# Antibody variants against the RUNX3 Runt domain

The target was the Runt domain of human Runt-related transcription factor 3 (RUNX3).

Target sequence: SMVDVLADHAGELVRTDSPNFLCSVLPSHWRCNKTLPVAFKVVALGDVPDGTVVTVMAGNDENYSAELRNASAVMKNQVARFNDLRFVGRSGRGKSFTLTITVFTNPTQVATYHRAIKVTVDGPREPRR

Starting antibody Fv, numbered sequentially along each chain: VH: QVQLVQSGAEVKKPGASVKVSCKASGYGFSWATFHWVRQAPGQGLEWMGRILPVVAFTKYAPRLQDRVTMTRDTSTSTVYMELSSLRSEDTAVYYCARELWTDSPGDYTEFYWGQGTTVTVSS VL: DVVMTQSPLSLPVTLGQPASISCKSSQSVQDFLGKNYLNWFQQRPGQSPRRLIYKASNRDSGVPDRFSGSGSGTDFTLKISRVEAEDVGVYYCMQDWHSPYTFGQGTRLEIK

All structures and effects on binding described here were computed, so they are plausible estimates and not measurements.

## Histidine in place of heavy Pro105

Heavy Pro105, in CDR-H3, rested against target Thr35 and Asp84. Applied to the starting design, the first parent, histidine in its place was predicted to be binding-neutral and was not kept. It retained target Thr35 and exchanged the Asp84 contact for a hydrogen bond to the Leu36 backbone, apparently an even trade.

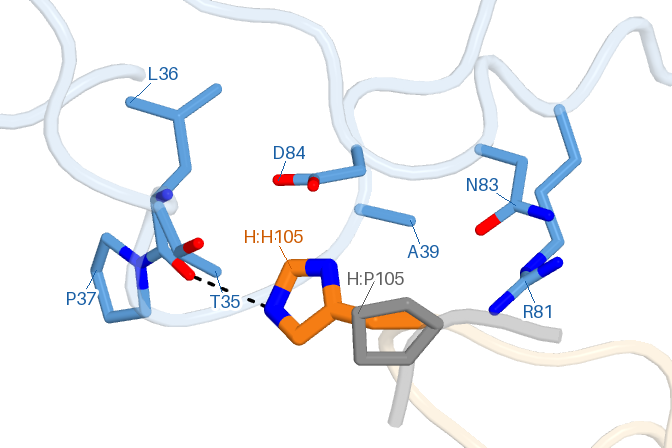
Histidine (orange) in place of heavy Pro105 (gray), with target residues including Thr35, Leu36 and Asp84 in blue. Throughout, dashed lines are the polar contacts of just the one model drawn; the text counts only contacts that most of the models share.

## Serine in place of heavy Thr102, tryptophan in place of light Tyr37

Heavy Thr102 (CDR-H3) hydrogen-bonded through its backbone to target Arg81, and light Tyr37 (CDR-L1) lay against target Lys76. Once both were replaced, the modelled interaction persisted essentially unaltered, and the parent stayed. Both contacts survived, probably because the backbone bond needed no threonine methyl group and either aromatic ring could shelter the lysine.

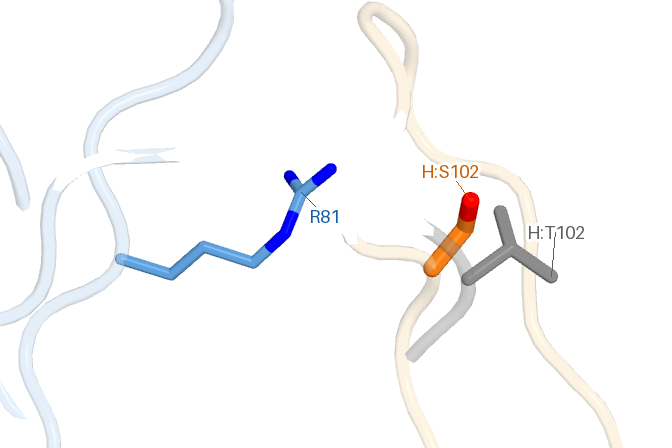
Serine in place of heavy Thr102, beside target Arg81.

## Isoleucine in place of heavy Val55

Heavy Val55 (CDR-H2) only grazed target Val5, Val43 and Leu45. Isoleucine yielded a binder predicted to grip the target more firmly, and this became the parent. The new side chain settled against target Val43, Leu45 and Gln78. Its extra carbon likely closed a gap over this largely hydrophobic patch while preserving valine's branching next to the backbone.

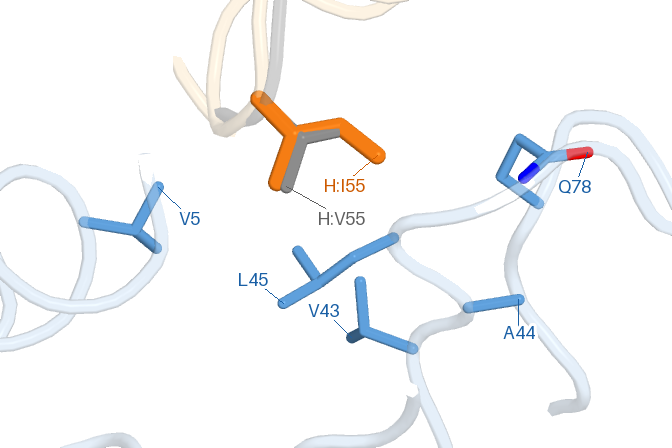
Isoleucine in place of heavy Val55, with target Val5, Val43, Leu45 and Gln78.

## Glutamate in place of heavy Asp103, glutamine in place of light Tyr101

Heavy Asp103 (CDR-H3) brushed target Val38, Ala39 and Arg81, while light Tyr101 (CDR-L3) hydrogen-bonded to target Asp50 and Lys76. The variant brought no predicted gain or loss and was set aside. Glutamate remained loosely engaged, and glutamine lost the tyrosine's bonds, suggesting that those added little net stability.

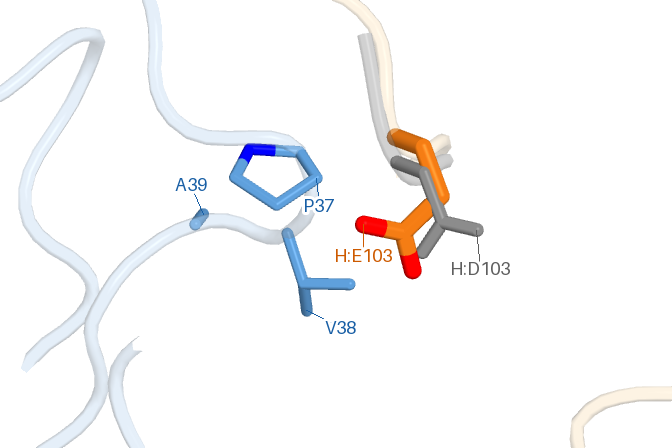
Glutamate in place of heavy Asp103, near target Pro37, Val38 and Ala39.

## Tryptophan in place of light Tyr37

Light Tyr37, which leaned on target Lys76, was now replaced alone. Applied to the parent, tryptophan was neutral for computed binding and was not adopted. It met the same lysine, so the larger ring seemed to offer nothing beyond what tyrosine supplied.

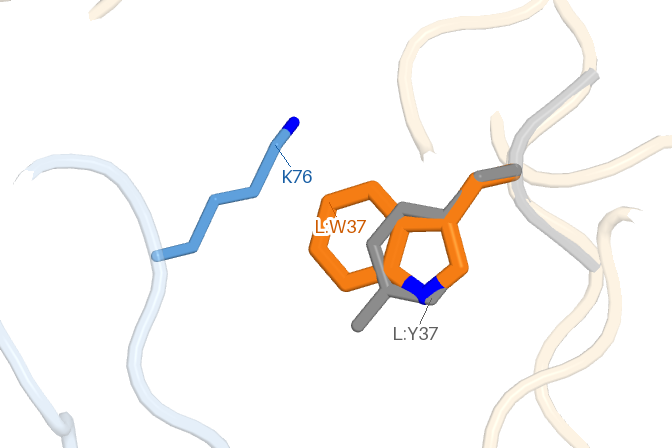
Tryptophan in place of light Tyr37, beside target Lys76.

## Isoleucine in place of heavy Trp31, asparagine in place of light Leu33

Heavy Trp31 (CDR-H1) hydrogen-bonded to target Glu12 and nestled against Leu13, Lys41 and Val43. Light Leu33 (CDR-L1) skimmed target Ser72. Once both replacements were introduced, the predicted interaction weakened greatly, and the parent was retained.

Isoleucine reached only target His9 and Val43, asparagine hardly met target Val74, and heavy Ile55 lost target Val43 and Gln78. Removing the broad indole ring was the likelier cause, although this pair did not isolate it.

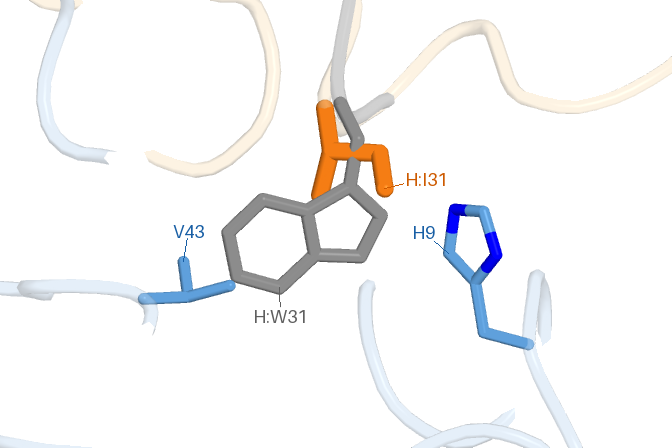
Isoleucine in place of heavy Trp31, near target His9 and Val43, with the parent laid onto the new pose.

## Leucine in place of heavy Ile55

Heavy Ile55 contacted target Val43, Leu45 and Gln78. Leucine yielded a binder expected to hold the target slightly less firmly, so isoleucine stayed. Leucine lay against target Val5 instead. Since the two residues are isomers and the smaller valine had also trailed, this position appeared to depend on both reach and branching.

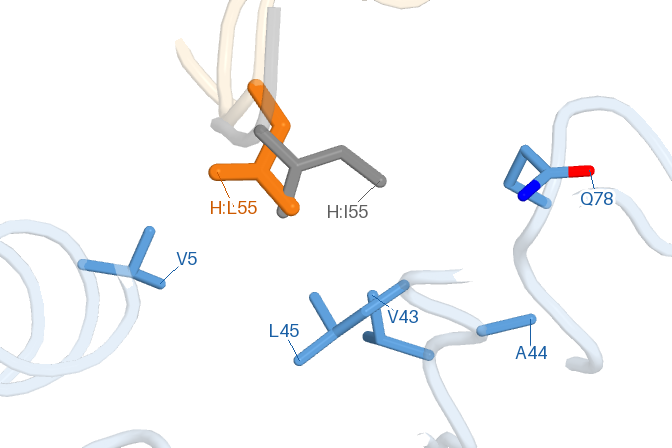
Leucine in place of heavy Ile55, with target Val5, Val43, Leu45 and Gln78.

## Glutamine in place of heavy Trp31

Heavy Trp31, which spanned target Glu12, Leu13, Lys41 and Val43, was next replaced alone. The glutamine variant was one to drop, with far worse predicted binding. Glutamine hydrogen-bonded to target His9 and Glu12 but gave up Leu13, Lys41 and Val43, and heavy Ile55 again lost contacts. Hydrogen bonds evidently could not substitute for the ring's nonpolar surface, which may also have helped seat CDR-H2.

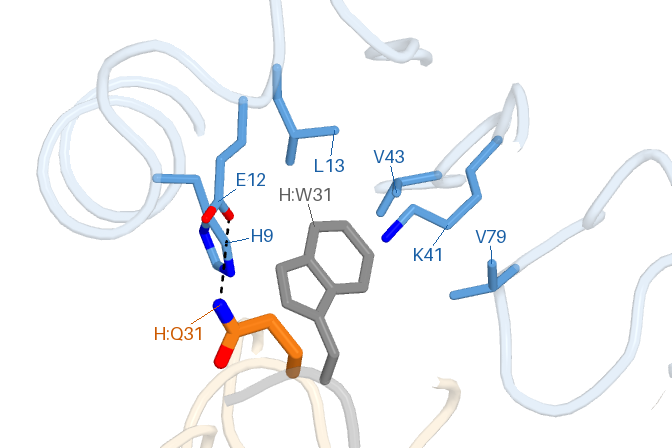
Glutamine in place of heavy Trp31, with target His9, Glu12, Leu13, Lys41 and Val43.

## Serine in place of heavy Thr102, leucine in place of light Trp97

In this parent, heavy Thr102 only brushed target Arg81, and light Trp97 (CDR-L3) covered target Gly51 and Val74. Applied together, the replacements slightly favored binding in the prediction, and both passed into the new parent.

Serine's backbone bonded to target Arg81, while leucine made only faint contact with target Asp50 and Gly51. Elsewhere, heavy Lys59 gained a salt bridge to target Asp47, and heavy Asp103 a backbone-to-backbone hydrogen bond with target Ala39. Small loop adjustments may explain the gain, but neither replacement could be credited alone.

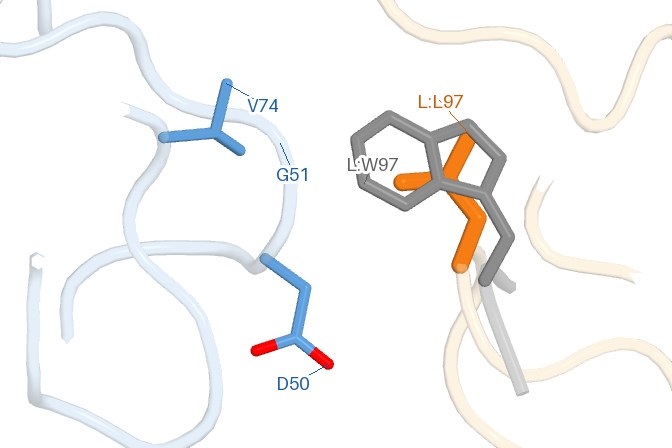
Leucine in place of light Trp97, near target Asp50, Gly51 and Val74.

## Leucine in place of heavy Trp31, tryptophan in place of heavy Ser102

Heavy Trp31 now touched target Val79 as well as its earlier partners, and heavy Ser102 held its backbone bond to target Arg81. With both replaced, the computed interaction weakened, and the variant was discarded. Leucine kept only target Lys41, while the new tryptophan merely preserved the backbone bond. An indole in CDR-H3 apparently did not make up for the one removed from CDR-H1.

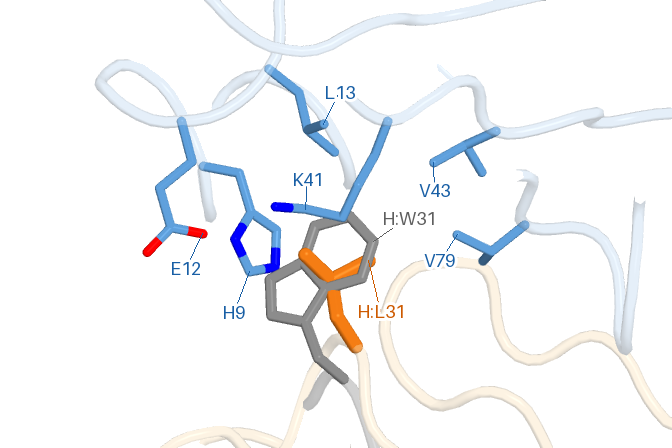
Leucine in place of heavy Trp31, with target Glu12, Leu13, Lys41, Val43 and Val79.

## Threonine in place of heavy Leu52

Heavy Leu52 (CDR-H2) sat loosely beside target Asn77, Gln78 and Val79. Threonine yielded a binder modelled to grip about as firmly as the parent, which stayed. It hydrogen-bonded to the backbone of target Asn77, a gain perhaps offset by the cost of taking a hydroxyl out of water.

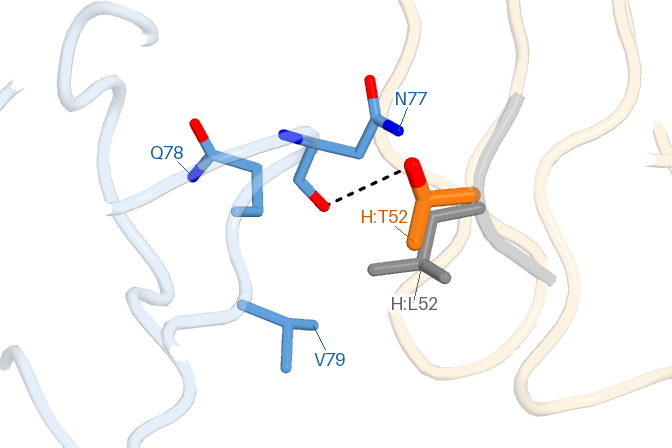
Threonine in place of heavy Leu52, beside target Asn77, Gln78 and Val79.

## Histidine in place of heavy Trp31, glutamate in place of heavy Gly106

Heavy Trp31 covered the patch around target Leu13 and Val43, and the backbone of heavy Gly106 (CDR-H3) bonded to target Asn83. This variant was dropped, as it was predicted to bind far worse. Histidine touched target His9 and kept the Glu12 bond but lost Leu13, Lys41, Val43 and Val79. Glutamate lost the glycine's bond. Both the smaller ring and a less flexible CDR-H3 could have contributed.

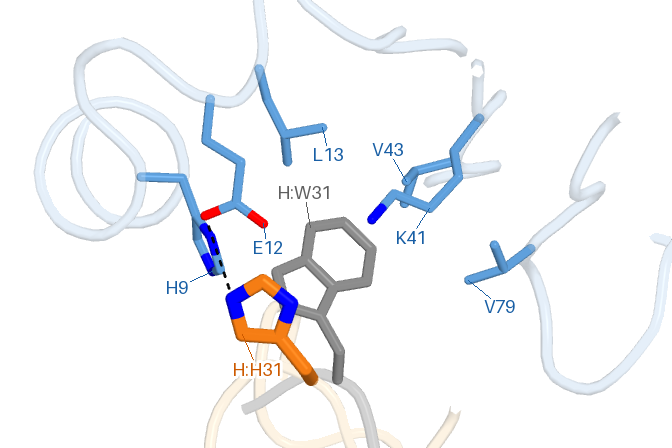
Histidine in place of heavy Trp31, with target His9, Glu12, Leu13 and Val43.

## Threonine in place of heavy Ser104

Heavy Ser104 (CDR-H3) lay at the fringe of target Arg81 and Asn83. Applied to the parent, threonine was binding-neutral in the model and was not carried forward. Its backbone bonded to target Arg81, as serine's had in the starting design, so the added methyl group probably contributed little.

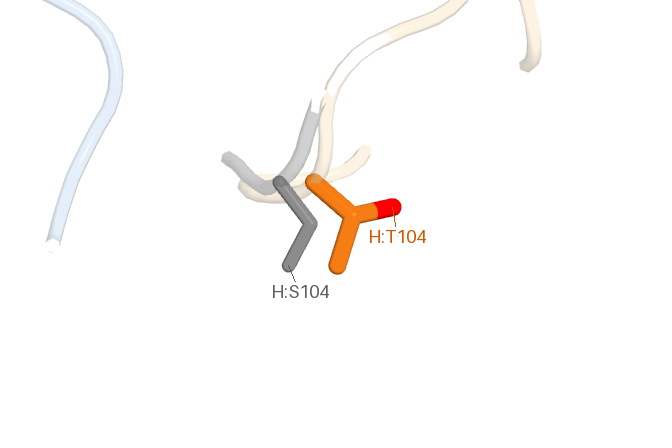
Threonine in place of heavy Ser104, with no target residue near enough to be drawn.

## Asparagine in place of heavy Leu52, glutamine in place of heavy Asp107

Heavy Leu52 made glancing contact with target Asn77, Gln78 and Val79, as heavy Asp107 (CDR-H3) did with target Asn83. Once both were replaced, the predicted interaction weakened, and the parent stood.

Asparagine bonded to the backbone of target Asn77, and glutamine rested against target Asn83. However, the backbone bonds from heavy Asp103 to target Ala39 and from heavy Gly106 to target Asn83 disappeared. A disturbed CDR-H3 was a plausible cause, though neither replacement was tested alone.

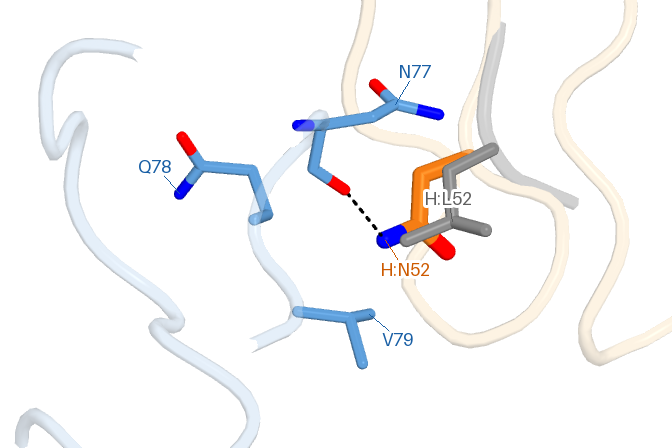
Asparagine in place of heavy Leu52, beside target Asn77, Gln78 and Val79.

## Histidine in place of heavy Val54, tryptophan in place of heavy Ile55

In CDR-H2, heavy Val54 touched target His9, and heavy Ile55 fitted among target Val5, Val43, Leu45 and Gln78. Replacing both yielded a binder expected to grip far less firmly, and it was rejected.

Histidine found no stable partner, while tryptophan reached target Leu13, Leu22, Val43 and Leu45. The antibody shifted on the target, and heavy Trp31 lost target Glu12 and Lys41. The new indole may have been too bulky for the original arrangement, but histidine could have shared the blame.

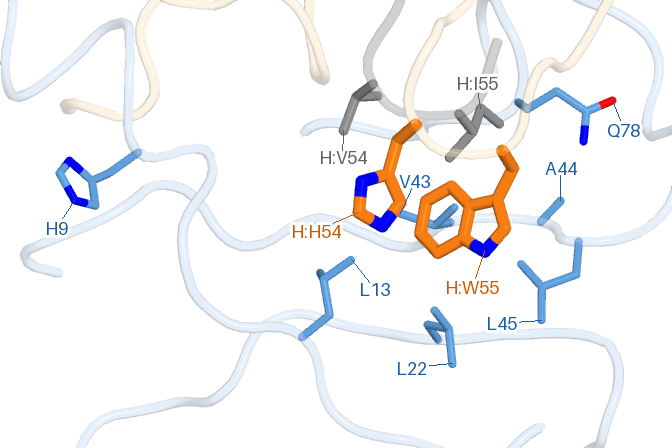
Tryptophan in place of heavy Ile55 and histidine in place of heavy Val54, with target His9, Leu13, Leu22, Val43 and Leu45.

## Threonine in place of heavy Trp101

Heavy Trp101 (CDR-H3) scarcely reached target Arg81. The threonine variant showed neither gain nor loss in computed binding and was left aside. Threonine made closer contact with that arginine despite its size. Unlike heavy Trp31, this tryptophan seemed to carry little of the interface.

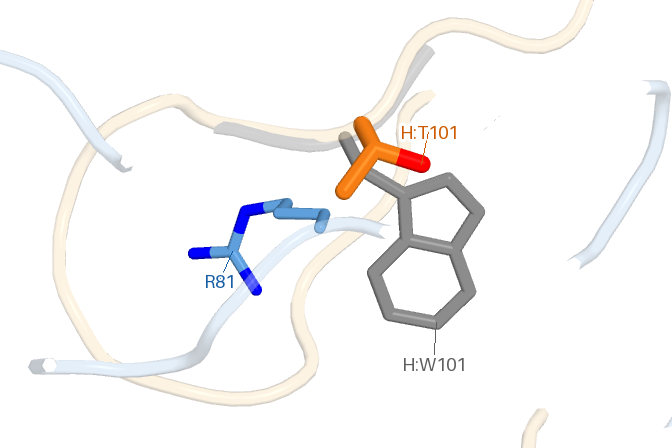
Threonine in place of heavy Trp101, beside target Arg81.

## Glycine in place of light Phe32, threonine in place of light Asn36

In CDR-L1, light Phe32 lay against target Val53, and light Asn36 had no consistent target partner. Applied to the parent, the pair was predicted to be binding-neutral and was not kept. Glycine only skirted target Gly51 and Val53, and threonine stayed unengaged. Losing a whole ring at no evident cost suggested that this contact was peripheral.

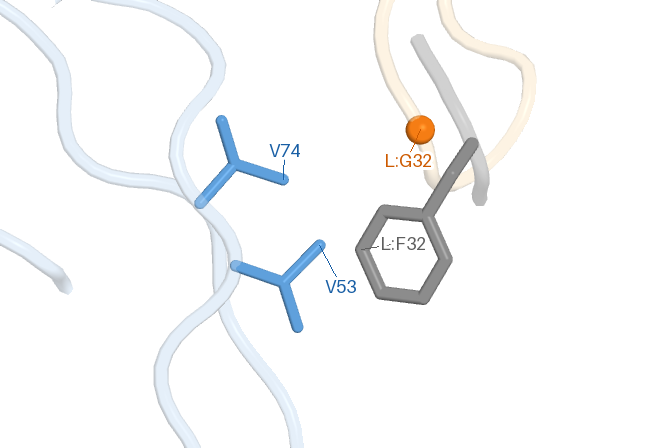
Glycine in place of light Phe32, near target Val53 and Val74.

## Leucine in place of heavy Val54

Heavy Val54 contacted only target His9. Once leucine was introduced, the modelled interaction strengthened slightly, and the replacement was kept. Leucine retained target His9 and added Val5, Leu13 and Val43. Its longer side chain probably filled space between the target's helix and strands, joining the surfaces covered by heavy Trp31 and Ile55.

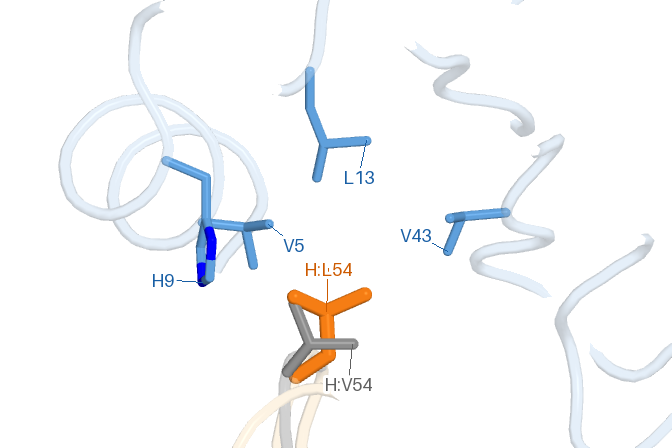
Leucine in place of heavy Val54, with target Val5, His9, Leu13 and Val43.

## The resulting design and what the target wants

The best design overall carried leucine in place of heavy Val54, isoleucine in place of heavy Val55, serine in place of heavy Thr102 and leucine in place of light Trp97. It was predicted to bind far better than the start, with a confidently modelled interface.

Final sequence: VH: QVQLVQSGAEVKKPGASVKVSCKASGYGFSWATFHWVRQAPGQGLEWMGRILPLIAFTKYAPRLQDRVTMTRDTSTSTVYMELSSLRSEDTAVYYCARELWSDSPGDYTEFYWGQGTTVTVSS VL: DVVMTQSPLSLPVTLGQPASISCKSSQSVQDFLGKNYLNWFQQRPGQSPRRLIYKASNRDSGVPDRFSGSGSGTDFTLKISRVEAEDVGVYYCMQDLHSPYTFGQGTRLEIK

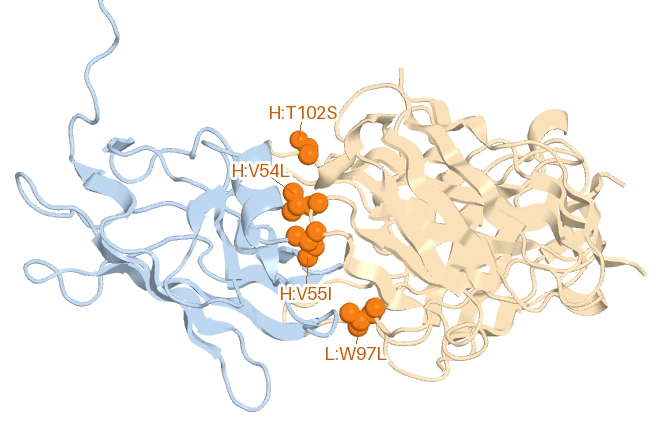
The final complex, with the target pale blue, the binder pale orange and the side chains that differ from the start as orange spheres.

Above all, the predictions favored a close nonpolar fit over target Val5, Leu13, Val43 and Leu45. This called for tryptophan at heavy 31, which also bonded to target Glu12, with leucine at heavy 54 and isoleucine at heavy 55. Every variant lacking heavy Trp31 fared worse, even those that kept its hydrogen bond.

Around that core, the favored design paired heavy Arg50 with target Asp50, heavy Lys59 with target Asp47, heavy Asp103 with target Lys41, and light Asp96 with target Lys76, though the need for these charges went untested. CDR-H3 bound target Ala39, Arg81 and Asn83 through its backbone, and the models tolerated side-chain changes at heavy 101 to 105 and at light 32, 37, 97 and 101.

The predictions argued against shrinking heavy Trp31 or putting bulky rings at heavy 54 and 55 together. Less certainly, they disfavored replacing heavy Gly106 or Asp107, each changed only in a pair. An added hydrogen bond alone did not improve predicted binding, whereas modest, well-shaped aliphatic extensions in CDR-H2 did.